Mutating a minibinder against an amidoligase family protein

The target was an amidoligase family protein from Eubacteriales, possibly a single domain of it.

Target sequence: FRDQYFGCEIELTGINRATAAQTLADLFGTRAEHSGGGYDAYRVKDLDSKEWKIVRDSSIHPECRRRSVLIGETYKVELNSPKLEYGEMEKLQEVVRSLRRAGGIVNDSCGMHVHVDASKHTPQPVFGAGRCHGTQRVHRHCEG

Starting binder, 68 residues: QLTVEERIERIKARIARAKDPNSPFIIQLKIYLAILEELLANPGTKLPVNMGLPGRPPRFLTEEDLNQ

Backbone model:
């Protein structure tokens, strides 16, 4: 596990993209850079120089718990983590906690994707399992 | 449908019985659980609707994935 990396894409609403990016900048003590483009991207480096992104995700249904807030497409927020090591899980939790405390919420339109880079993983023996464990077979087994 | 609390409990149980605690699937569950715990500290948090697996297109995490 120590030699494995992971990345996360977390969809949320409740705050707009600029607020989400500033929340990360405040947490890290760095700056948010608004690069724009078709995804209205914001980039924020942490103190290890890893880059966190805030982007638009059109599939999100925007929502805000505060009744006086005009909500629109800027409330369609996706957090993209950089490539993280397992020891950085607490940093990821601090990021999520900070976004939640800033007003971030999730609803039924929001998803979360976690991907693990297993290129250096050494599997433990698996007894009694009926599933295929071959990497080639796993790569060819695509179901939607 | 499972409540958020029931899903968390099933994820914890699946992790606890893992034969390979460092498999990519179990590591995904550990990370997913860590994020869920932070999201659920906020009233009104709803459960995310999908989870991607390594080397595969994103898909919903099913009860079958958790039960094996």

The site on the target combined hydrophobic strand residues (F6, C8, I10, M112, V114, V116), a helix running past M89 to the basic R97 and R100, and a loop bearing V106. The starting binder lay against it mainly through helix 2, with a loop and strand 1 alongside. All structures and effects on binding were computed, and nothing was measured.

1. When I35M, E64P and D65E were introduced into the starting design, predicted binding declined. Binder I35, in helix 2, had nestled among target C8, I10, L92 and M112, whereas positions 64 and 65, in helix 3, had made no lasting contact. The variant could not be placed reliably. Methionine may have fitted poorly, or proline may have disturbed helix 3. The starting design remained the incumbent.

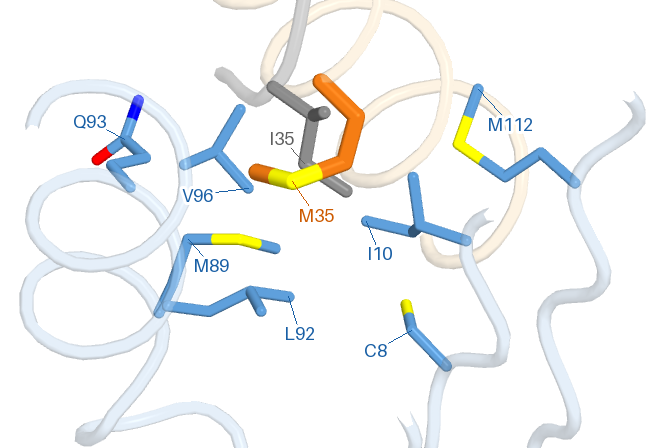
I35M near target C8, I10, L92 and M112, with the old side chain gray, the new one orange and target residues blue. Each close-up shows one of several predicted models, with close polar atoms joined by dashes; the text goes by what most predictions agree on, which may be fewer bonds.

2. The model estimated that L39E greatly diminished binding. Binder L39, in helix 2, had rested against target V96 and V106, and no dependable binding pose emerged with glutamate. Burying a carboxylate between valines probably cost too much, since they could not replace its hydrogen bonds to water. The mutation was discarded.

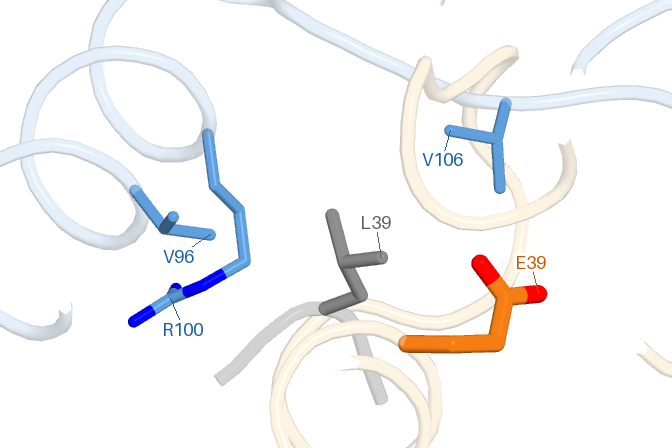
L39E, laid onto the earlier design's pose, near target V96, R100 and V106.

3. The variant with I31T, A34H and N42E was expected to bind more weakly than the incumbent. In binder helix 2, T31 still met target F6 and V114 and added M89, while H34 kept alanine's contacts. Binder loop position 42 lost its hydrogen bond to target R65 and its packing against R100, and the pose moved. Those losses, or a polar threonine in hydrophobic surroundings, may have been responsible. None was kept.

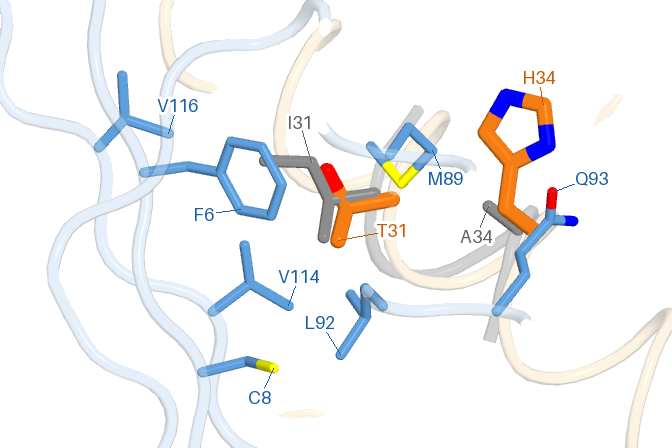
I31T and A34H near target F6, M89, Q93 and V114.

4. When E38Q, L39F and A41L were modeled, the complex was destabilized. Binder E38, in helix 2, had formed salt bridges with target R97 and R100; neutral glutamine offered a hydrogen bond to R97 instead. In a shifted pose, binder F39 reached target R100, while loop position 41 let go of it. Lost charge pairing was a plausible cause, though not isolated. The incumbent stood.

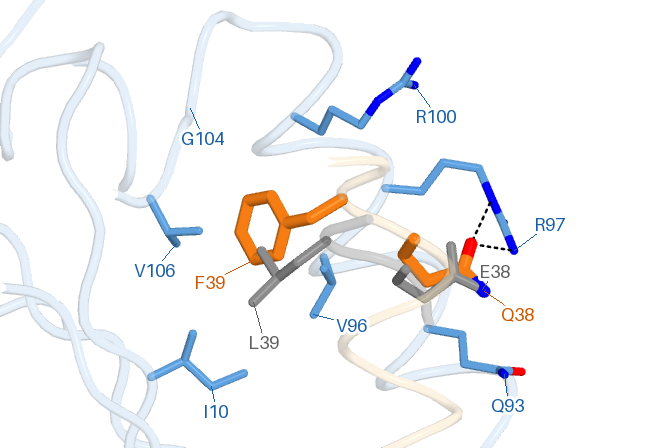
E38Q and L39F near target V96, R97, R100 and V106.

5. Introducing N50Q greatly increased the binder's predicted affinity. Binder N50, in strand 1, had only grazed target G111 and M112. The pose shifted, and Q50 formed backbone hydrogen bonds with target M112 and V114 while resting against H113. Binder L40 also gained packing against target R100 and I105 and a backbone bond to V106. The benefit seemed to come from pairing binder and target strands, as in a β-sheet, more than from glutamine's amide. This became the incumbent.

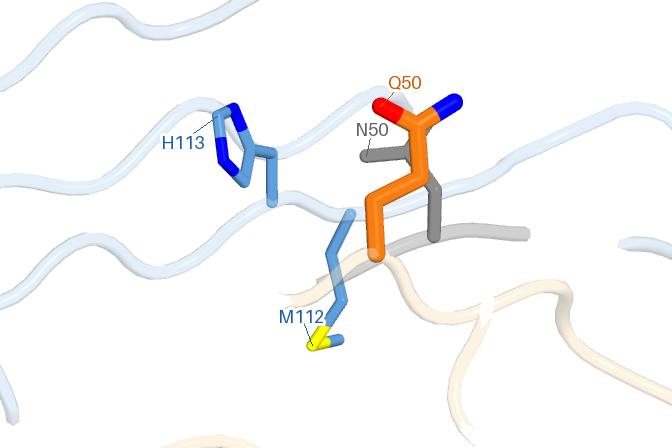
N50Q near target M112 and H113, with the old binder laid onto the new pose.

6. When I31F, A41N and P54D entered the incumbent, predicted binding fell sharply. Binder F31 added contacts with target L84, Y86 and L92, N41 stayed peripheral, and loop residue D54 largely lost proline's contact with target V116. Binder K46 and Q50 lost backbone bonds to target D108 and V114, respectively. The bulky ring may have levered the strands apart, or aspartate may have suited its nonpolar neighbor poorly. The set was dropped.

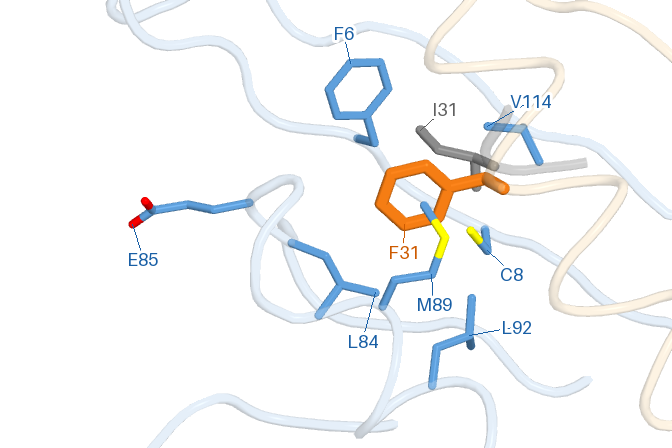
I31F near target F6, L84, M89, L92 and V114.

7. By the model's estimate, Y32M, L40K and Q50R boosted binding. Binder M32, in helix 2, covered target M112 and V114 as tyrosine had, and R50 preserved the strand pairing. Binder loop residue K40 kept most of leucine's contacts but brought a positive charge near target R65, ordinarily a liability. The contacts did not explain the gain. All three were carried forward.

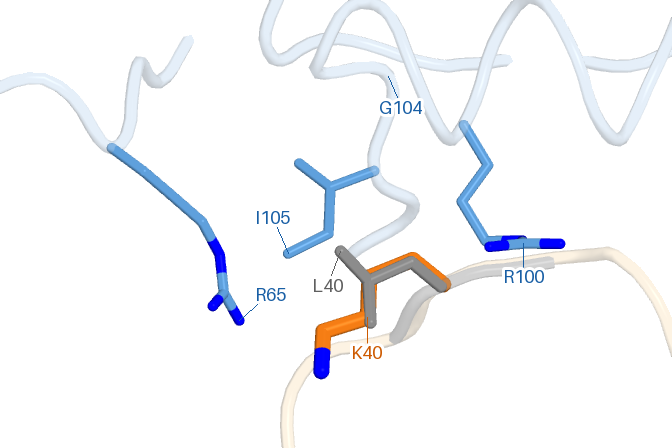
L40K near target R65, R100 and I105.

8. The variant carrying Q28M, M51I and G52S was expected to bind more tightly than the incumbent. In binder strand 1, S52 retained glycine's backbone bonds to target V114 and V116, adding a hydrogen bond to H113 and packing against H115; I51 remained marginal. Binder M28, in helix 2, kept glutamine's partners. Binder P54 gained target A118, and M32 lost V114. Serine's small hydroxyl was a plausible contributor, but the mutations were tested, and adopted, together.

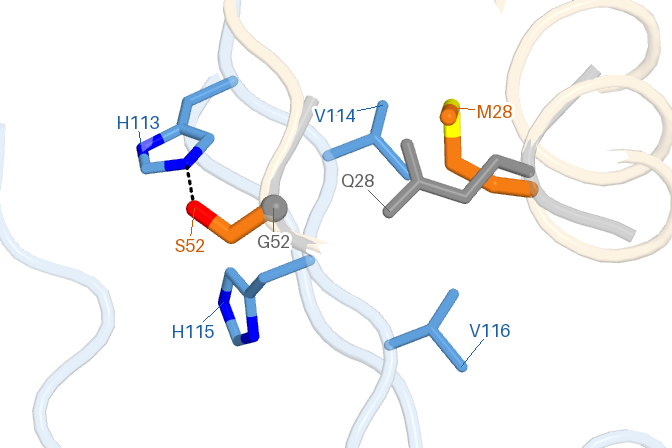
G52S and Q28M near target H113, V114, H115 and V116.

9. When M28A and P48K were modeled, the complex was stabilized. Binder A28 largely withdrew from target V114 and V116, while M32 regained V114. In strand 1, binder K48 kept its backbone bond to target M112 and also bonded to C110, probably because lysine has the backbone NH that proline lacks. Binder P58 reached target H113, although K40 lost its hold on I105 and V106. Longer strand pairing may have outweighed the losses. Both mutations joined the incumbent.

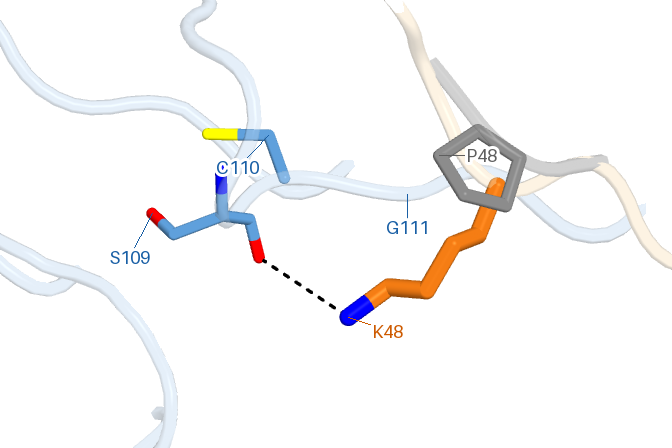
P48K near target S109, C110 and G111.

10. Introducing K30M and L47F left predicted affinity about unchanged. Binder position 30, in helix 2, went from glancing contact to packing against target R2 and Y86. Binder loop residue F47 added target G111 and M112 to leucine's partners, V106 and C110. The extra contact brought no evident benefit, and neither mutation was kept.

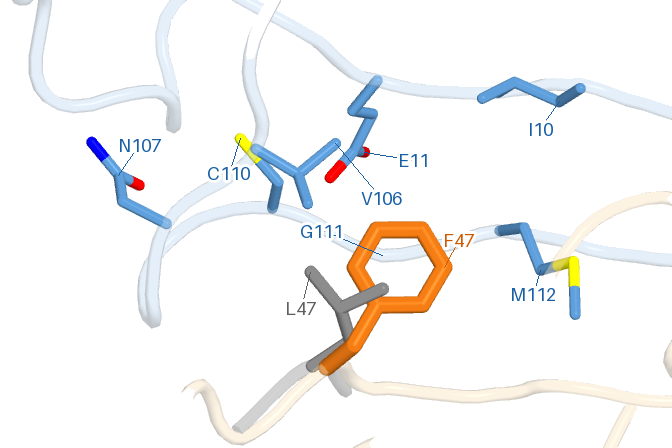
L47F near target V106, C110, G111 and M112.

11. With M32F, I35L and R50P in the incumbent, predicted binding held roughly steady. Binder F32 still covered target M112 and V114, and L35 kept isoleucine's partners except target I10. Binder P50, lacking an NH, lost the backbone bond to target M112 but retained that to V114. Hydrophobic repacking, including binder L39 against target M112, may have compensated. The incumbent was retained.

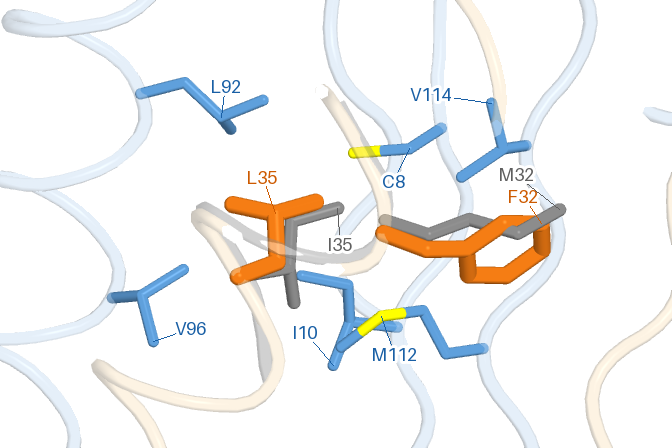
I35L and M32F near target C8, I10, L92, M112 and V114.

12. The model estimated that N22Y, P24V and I51L made little difference to binding. Binder loop position 22 loosened against target F1, V24 in helix 2 settled onto target V116, and position 51 still only brushed target H113 and V114. Small changes at the rim may have canceled out. None was carried forward.

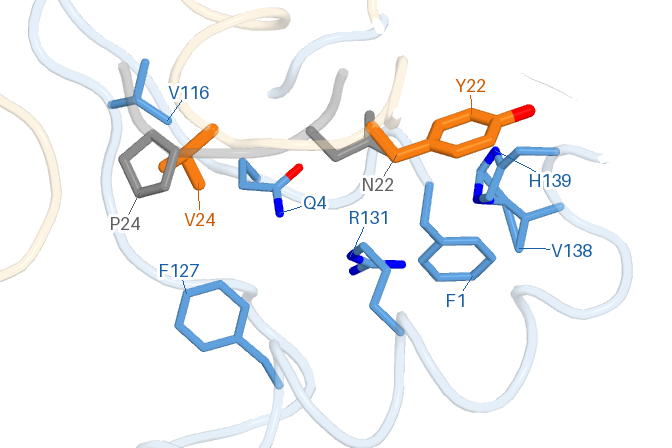
N22Y and P24V near target F1, Q4 and V116.

13. The variant with S23V, I27L and R50K was expected to bind about as tightly as the incumbent. Binder loop position 23 still made no sustained contact, while L27, in helix 2, added target Q4 and V116 to Y86. Binder K50 reproduced arginine's contacts, consistent with a position working mainly through its backbone. The incumbent stayed.

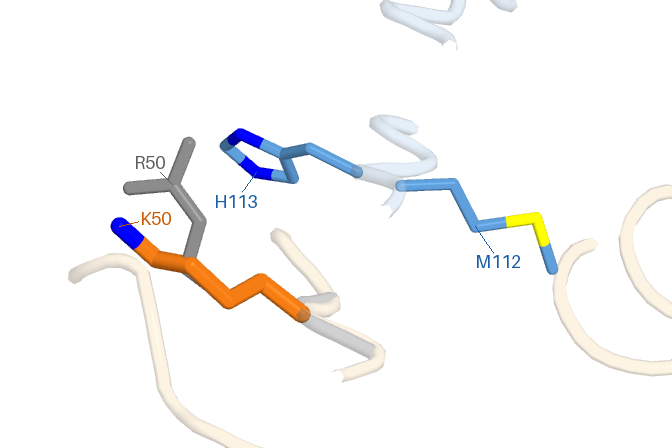
R50K near target M112 and H113.

14. When L36P and L47Y were modeled, the complex was strongly destabilized. Binder P36 still touched target M112, and Y47 added G111 and M112, but binder E38 lost its salt bridge to target R100 and its packing against Q93. Phenylalanine had been tolerated at 47 with the same partners, so proline distorting helix 2 seemed the likelier cause, though tyrosine's hydroxyl could not be excluded. Both were rejected.

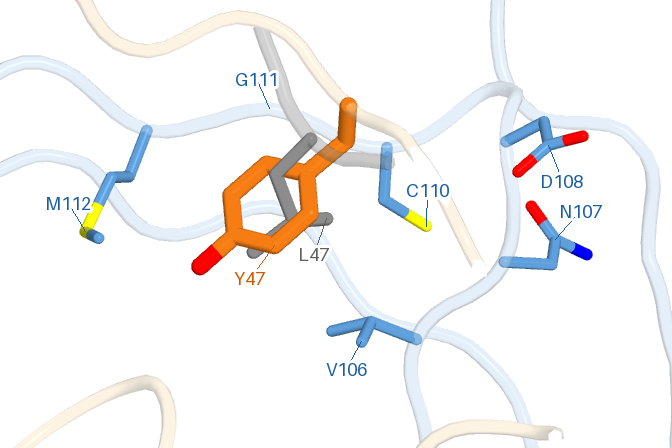
L47Y near target V106, C110, G111 and M112.

15. Introducing K46N, K48R and R50L left the computed affinity essentially where it was. All three binder positions kept their backbone bonds, and R48 added a salt bridge to target E11 and a hydrogen bond to the S109 backbone. These polar additions may have only repaid the cost of shedding water. The set was not adopted.

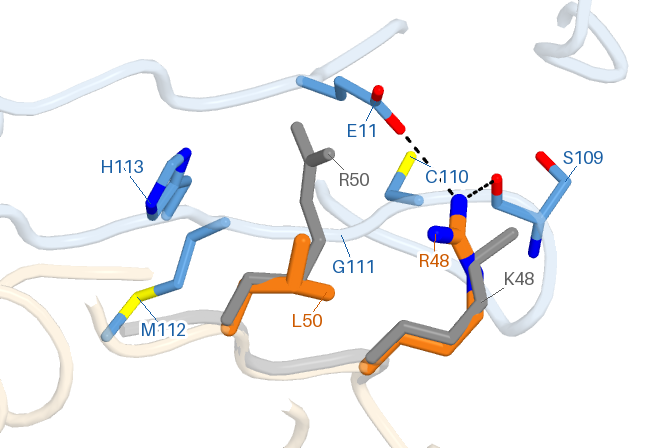
K48R and R50L near target E11, S109, C110, M112 and H113.

16. When P24V and A41Y were placed in the incumbent, predicted binding stayed about level. Binder V24 rested against target Q4 and V116, which proline had merely skimmed, while Y41 made only glancing contact with target I105 and V106. Binder K40 regained its backbone bond to target V106, but binder T45 lost contact there. Neither mutation was retained.

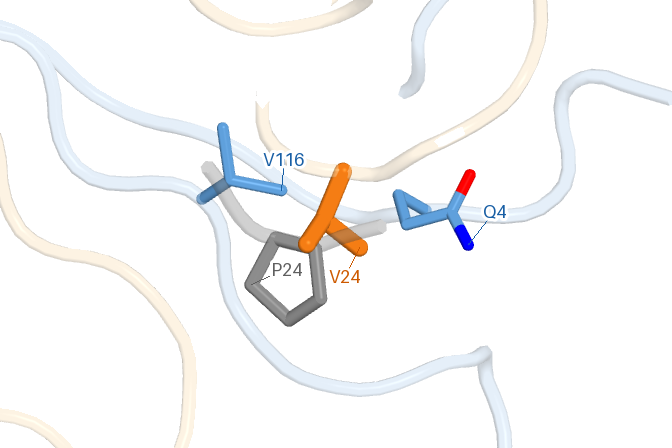
P24V near target Q4 and V116.

The best design overall came from trial 9 and was predicted to bind far better than the start, with a confidently modeled interface. Relative to the start, it carried Q28A, Y32M, L40K, P48K, N50R, M51I and G52S.

Final binder: QLTVEERIERIKARIARAKDPNSPFIIALKIMLAILEELKANPGTKLKVRISLPGRPPRFLTEEDLNQ

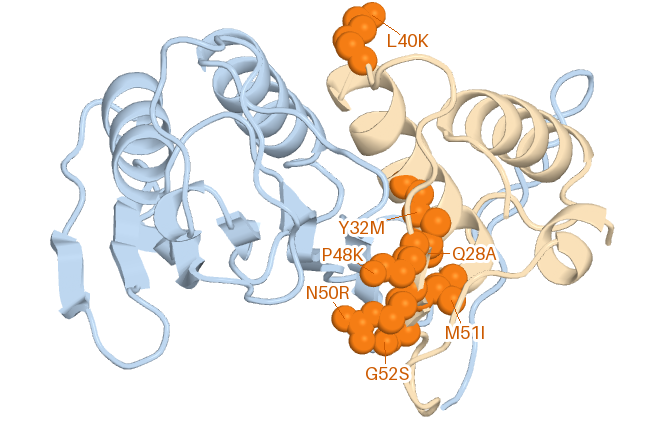
The whole final complex, with the target pale blue, the binder pale orange and side chains that differ from the start as orange spheres.

The predictions favored a binder that joined a hydrophobic helix face to a paired strand. On helix 2, nonpolar side chains at binder 31, 32, 35, 36 and 39 covered the target patch around F6, C8, L92, V96, M112 and V114, while acidic E38 engaged target R97 and R100. On strand 1, binder 48, 50 and 52 paired with the target backbone from C110 to V116. Position 48 was suited by lysine or arginine, each with a free backbone NH, and 52 by a small, polar serine beside target H113. Position 50 accepted varied side chains once the strands had paired, although the original asparagine fared poorly.

The predictions argued most directly against an acidic residue at binder 39. With less certainty, because the mutations came in groups, they disfavored proline at 36, loss of the charge at 38, a polar or bulky aromatic residue at 31, and aspartate at 54. Extra contacts around the rim, at binder 24, 27, 30 or 47, brought no clear predicted gain.